Designing a minibinder against a Planctomycetota four helix bundle protein

The target is a four helix bundle protein from Planctomycetota, possibly one domain of it: MGRIKGDLRERSFQFAVAIVKLVDGFPHGTKGWTIGKQVLRSGTAVGANIFEADHSMTDADFAHECSIARKEASETQYWLQLCCETGLASSDCTSTLIDEASELTRILGAIVRTTQEYIARKNE

The starting binder is: IELNYKEGIYAIVIALFLNNHPDATKEEALEFMKDLYDFEDDKDLKKAEKIMDKLADSAENSDEVVIKFTSDDDGSSSKELKIPKSLLKNFKN

Every structure and effect on binding here is a computed estimate, not a measurement.

Trial 1. Up, down, or flat: predicted binding after V13S/N20Y/F32Y? Result: Far down from the parent, the best design so far, which here is the start. The variant cannot be placed reliably. The parent's V13, on helix 1, rests against target L40 and T44, its F32 meets W33, and its N20 only grazes D24 and H28. Serine may be too small and polar for that site, but no change is tested alone.

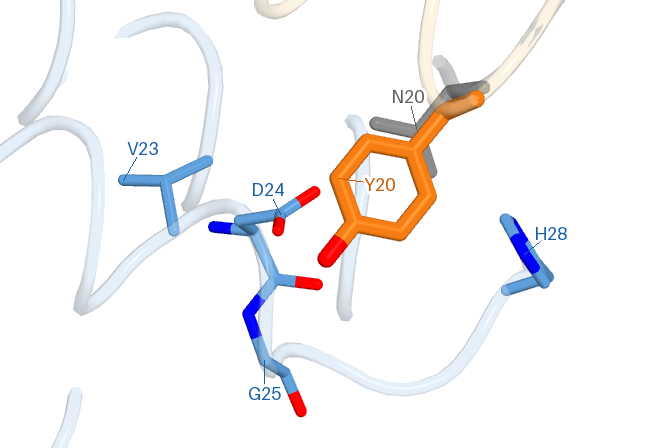
N20Y laid onto the parent's pose near target D24 and H28, with the old side chain gray, the new one orange and target residues blue. Each close-up shows one of several predicted models, with close polar atoms joined by dashes; the description keeps to bonds found in a majority of the models.

Trial 2. What does G8L/Y37V do to the modelled strength of the complex? Result: Weakens it greatly, leaving the pose uncertain. Binder G8 hardly reaches target F13, while Y37, on helix 2, lies against target R41 and hydrogen bonds to T44. Valine cannot make that bond, though leucine might also crowd position 8.

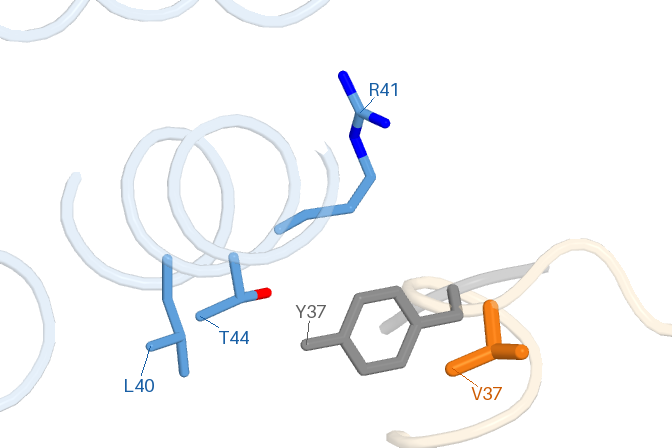
Y37V beside target L40, R41 and T44.

Trial 3. How does N19I/D72Q look for predicted binding? Result: Poor; binding deteriorates, and no dependable pose emerges. The parent's N19 skims target D24, and its loop residue D72 hydrogen bonds to H55 despite the nearby like charge of D54. Either change could be responsible.

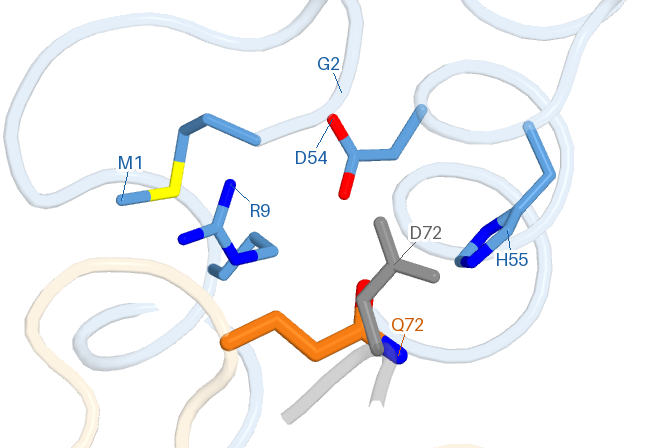
D72Q laid onto the parent's pose near target R9, D54 and H55.

Trial 4. How would Y37F/D72S change the computed interaction with the target? Result: It would weaken it sharply, with no trustworthy placement. Phenylalanine keeps the ring but lacks the hydroxyl that bonds to target T44. That loss is a plausible cause, although serine may also forfeit the bond to target H55.

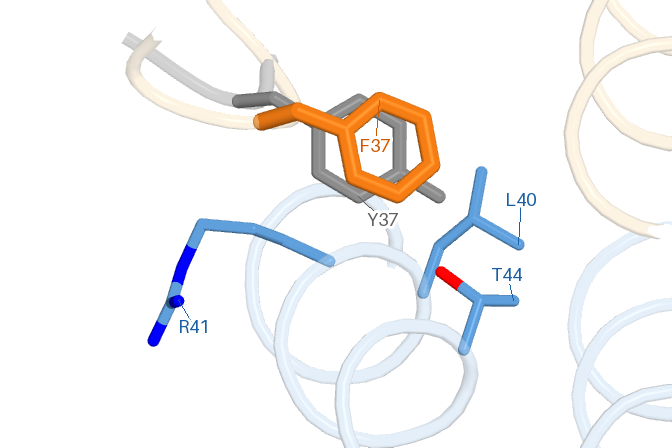
Y37F beside target L40, R41 and T44.

Trial 5. Is predicted binding up, down, or flat after N19K/N20K? Result: Up, and this becomes the parent. The two helix 1 asparagines made only glancing contact. Now K19 forms a salt bridge with target D24, while K20 hydrogen bonds to the backbone of D24 and F26 and leans on W33. Long, positive side chains seem suited to this acidic spot and its backbone carbonyls.

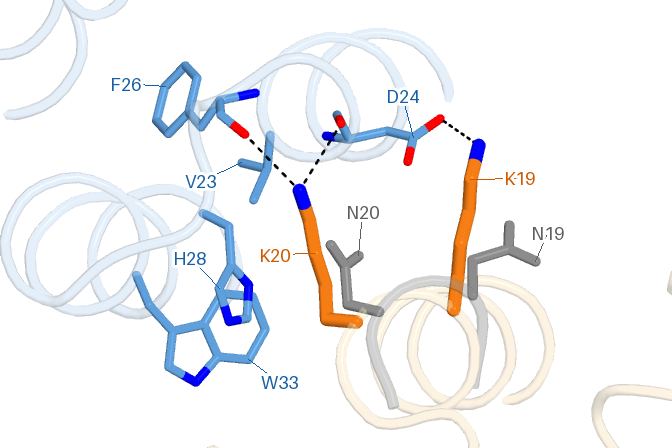
N19K and N20K with target D24, F26 and W33.

Trial 6. What does I9V/K20I/Y37G do to the complex's predicted strength? Result: Weakens it severely, and the pose becomes unreliable. Binder I9, seated among target F13, A16, T44 and G47, is shortened, while the side chains that hydrogen bond from positions 20 and 37 are removed. Any of these losses could matter.

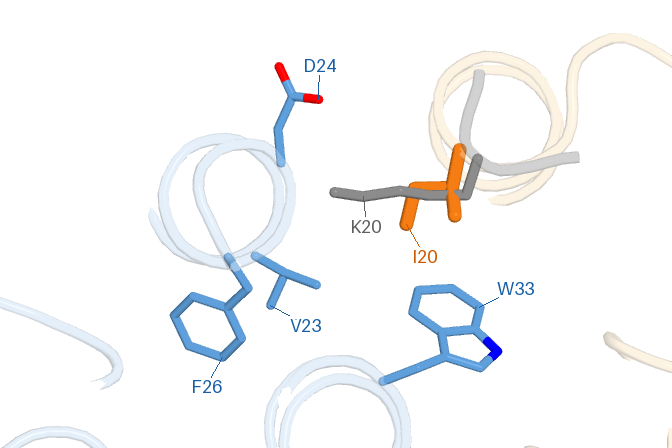
K20I laid onto the parent's pose near target D24, F26 and W33.

Trial 7. How does K6E/V13F look for modelled binding? Result: Very poor; no convincing pose remains. Binder K6 pairs with target E52, which glutamate would repel, and phenylalanine may be too bulky for V13's place against target L40 and T44. The two effects cannot be separated.

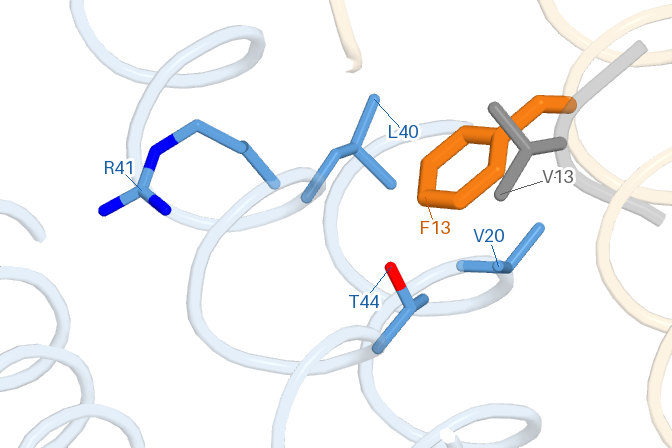
V13F among target V20, L40, R41 and T44.

Trial 8. How would Y37H change the predicted interaction? Result: It would weaken it. The binder's histidine only brushes target T44, losing both the hydrogen bond and the contact with R41. This lone change suggests that the site needs tyrosine's reach and hydroxyl together, which also fits the trials containing valine, phenylalanine and glycine here.

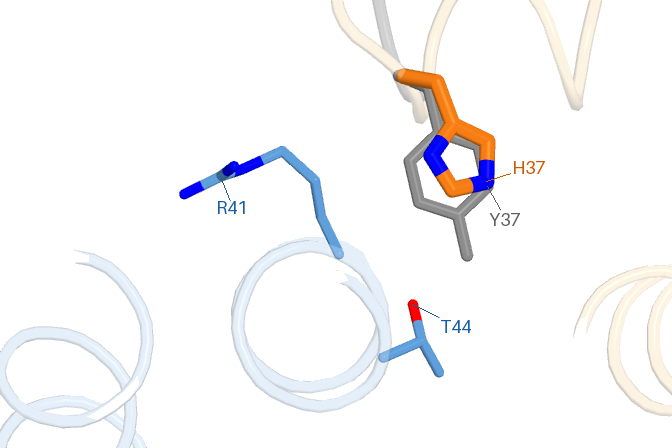
Y37H with target R41 and T44.

Trial 9. Up, down, or flat: computed binding after Y5L/G8S/L16I? Result: Flat, so the parent stays. On helix 1, L5 keeps tyrosine's contacts with target R9, F13 and F51 and adds G47, S8 settles against F13, and I16 retains leucine's neighbours V20, V23, D24 and L40. The added contacts bring no evident gain.

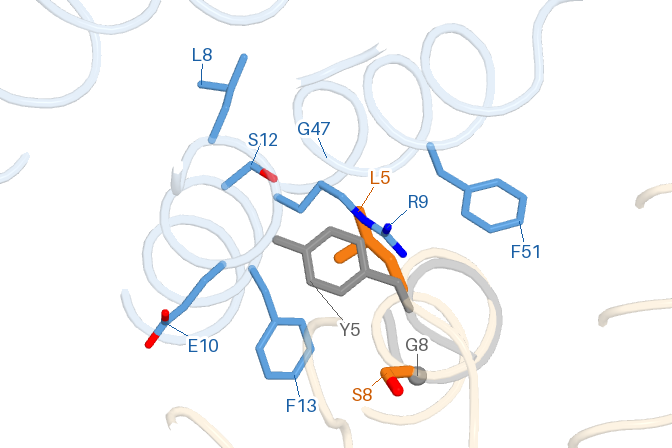
Y5L and G8S near target R9, F13, G47 and F51.

Trial 10. What does Y5L/K6F do to the expected strength of the complex? Result: Nothing notable. Binder L5 loses target F51 this time, and F6 still covers A48 and F51 but gives up the salt bridge to E52. That bridge appears dispensable, at least in this combination.

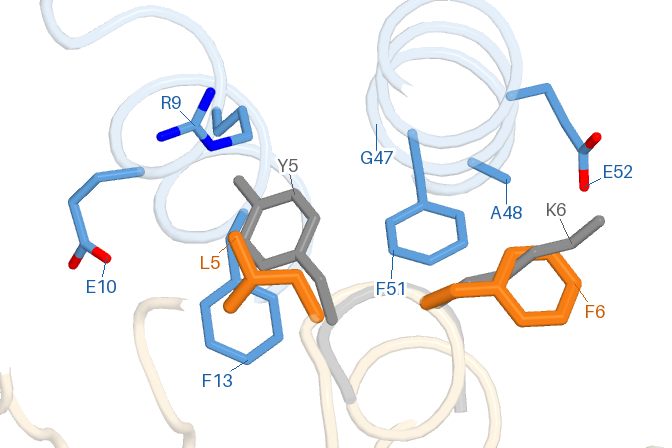
Y5L and K6F near target F13, A48, F51 and E52.

Trial 11. How does S71V look for predicted binding? Result: Promising: binding improves, and the change is kept. The binder's loop serine had no consistent contact, whereas valine nestles against target R9, E10 and F13, and binder S77 gains a hydrogen bond to E10. Valine probably helps by covering the aromatic ring and the carbon stems of the charged residues.

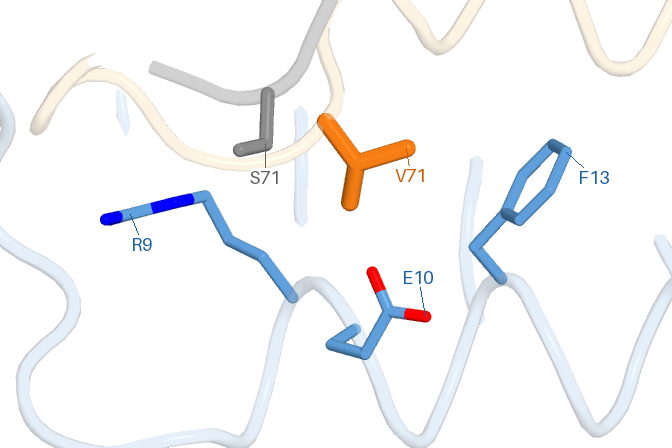
S71V against target R9, E10 and F13.

Trial 12. How would Y5M/F69I change the modelled interaction? Result: It would strengthen it, and both changes carry forward. Binder M5 gives up tyrosine's hydrogen bond to the target F51 backbone but touches F13 and G47 as well as R9 and F51. On strand 2, I69 keeps phenylalanine's contact with target F13. Flexible methionine may fit this patch better, but the pair shares the credit.

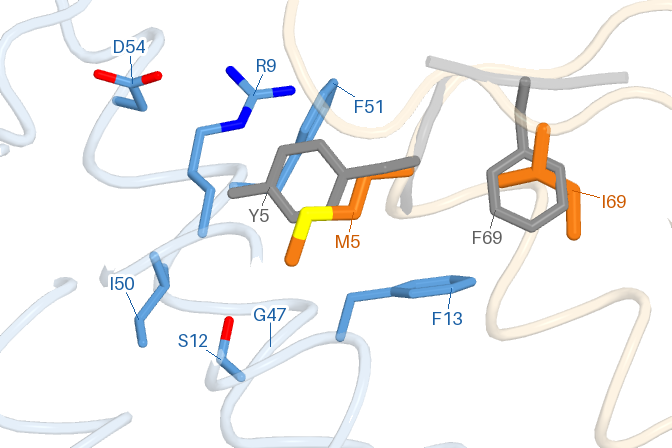
Y5M and F69I around target R9, F13, G47 and F51.

Trial 13. Up, down, or flat: predicted binding after I12L/H21M/K79H? Result: Up, making this the parent. On strand 3, binder K79 sat near the like charge of target K21; H79 avoids that, hydrogen bonds to E10 and stays against F13. Binder L12 keeps target F13 but loses V20, and M21 loosens the contact with W33. Histidine offers the likeliest explanation, though it is not isolated.

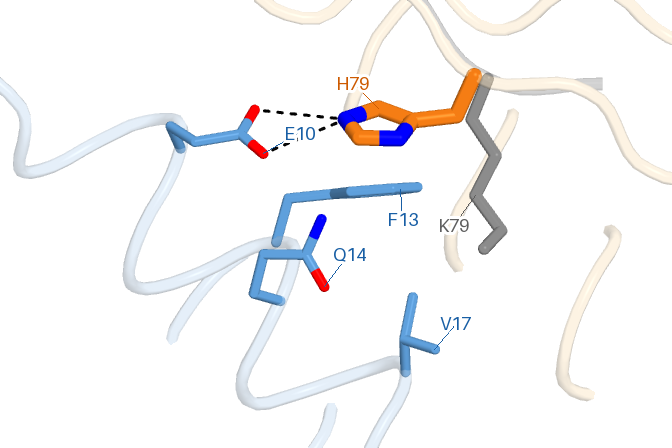
K79H with target E10, F13, Q14 and V17.

Trial 14. What does D42E/L81F do to the computed strength of the complex? Result: Nothing notable. Binder position 42, on helix 3, has no lasting target contact with either side chain. On strand 3, F81 newly reaches target F13 and V17, but binder L12 loses F13, so one contact may simply replace another.

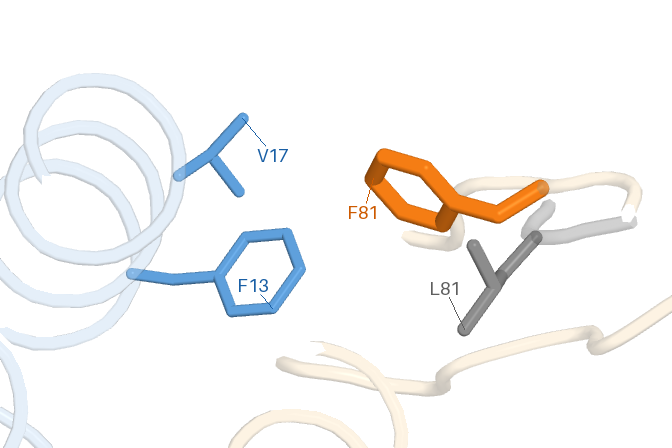
L81F beside target F13 and V17.

Trial 15. How does D72G look for expected binding? Result: Unremarkable, with binding about unchanged. In the parent, binder D72 forms a salt bridge with target R9. Glycine loses it, but neighbouring D73 takes over the pairing and hydrogen bonds to the target G2 backbone, which may compensate.

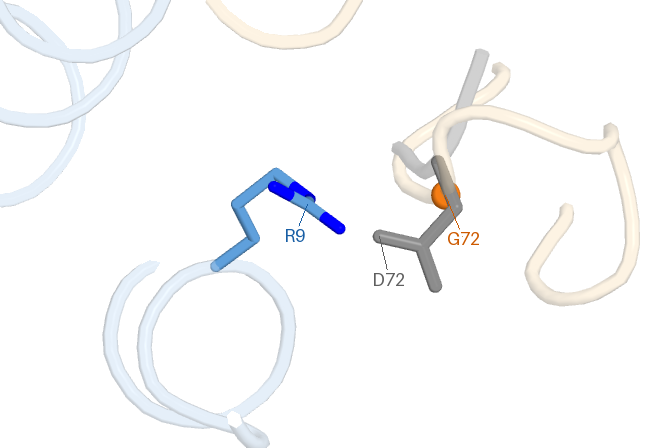
D72G near target R9.

Trial 16. How would L16K/H79R change the predicted interaction? Result: It would weaken it. Binder K16 and R79 gain salt bridges to target D24 and E10. However, position 16 loses target L40, and binder K19 and K20 lose their salt bridge and backbone hydrogen bond to D24. The new lysine probably competes for an acid already engaged, though arginine may contribute to the decline.

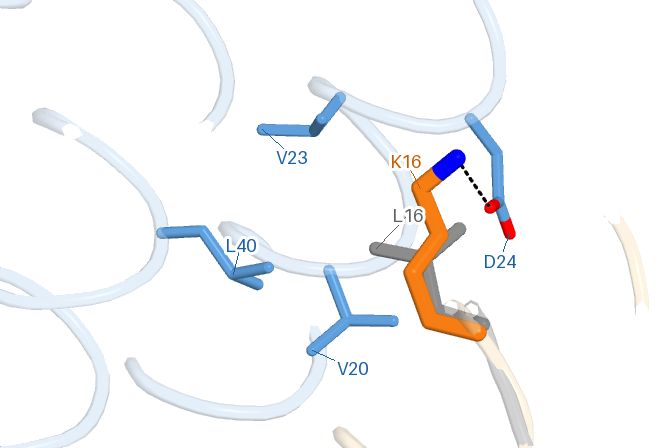
L16K among target V20, V23, D24 and L40.

Trial 17. Up, down, or flat: modelled binding after L81F/L88F? Result: Flat, and the parent stands. Binder F81 again meets target F13 and V17 while L12 loses F13, suggesting the same exchange. Loop position 88 makes no regular target contact before or after.

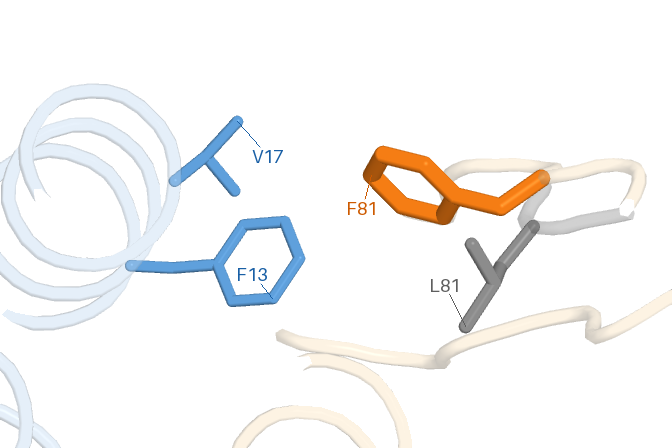
L81F with target F13 and V17.

The best design comes from trial 13 and carries Y5M/I12L/N19K/N20K/H21M/F69I/S71V/K79H. It is predicted to bind far better than the start, with a confidently modelled interface: IELNMKEGIYALVIALFLKKMPDATKEEALEFMKDLYDFEDDKDLKKAEKIMDKLADSAENSDEVVIKITVDDDGSSSHELKIPKSLLKNFKN

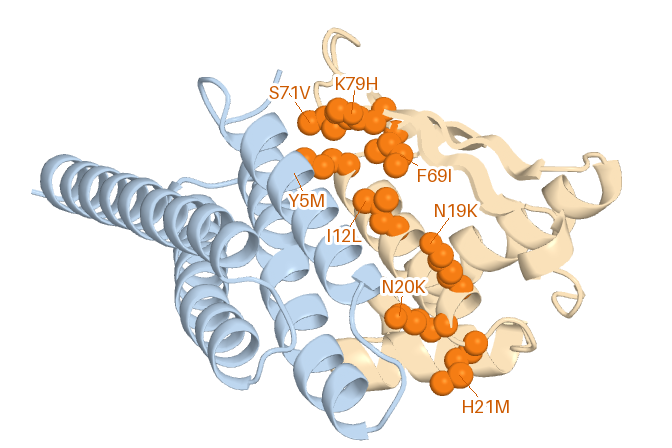
The final complex, with the target pale blue, the binder pale orange and side chains that differ from the start as orange spheres.

What does this target want from a binder? The predictions favor a nonpolar face on binder helix 1, with M5, I9, V13 and L16 covering the target surface from F51 and F13 across to L40 and V20. Target F13 is the hub, also met by binder L12, I69, V71 and H79, and a small hydrophobic side chain at 71 helps on its own. Around this core, they favor lysines at binder 19 and 20 for target D24, a hydrogen bonding residue such as histidine at 79 for E10, and tyrosine at 37 for R41 and T44.

The clearest thing to avoid is replacing binder Y37. On the weaker evidence of combined changes, the predictions also disfavor serine or phenylalanine at binder 13, an acid at 6 facing target E52, and lysine at 16. Extra bulk at binder 81 brings no predicted gain, and a new salt bridge seems of little use when it displaces existing contacts.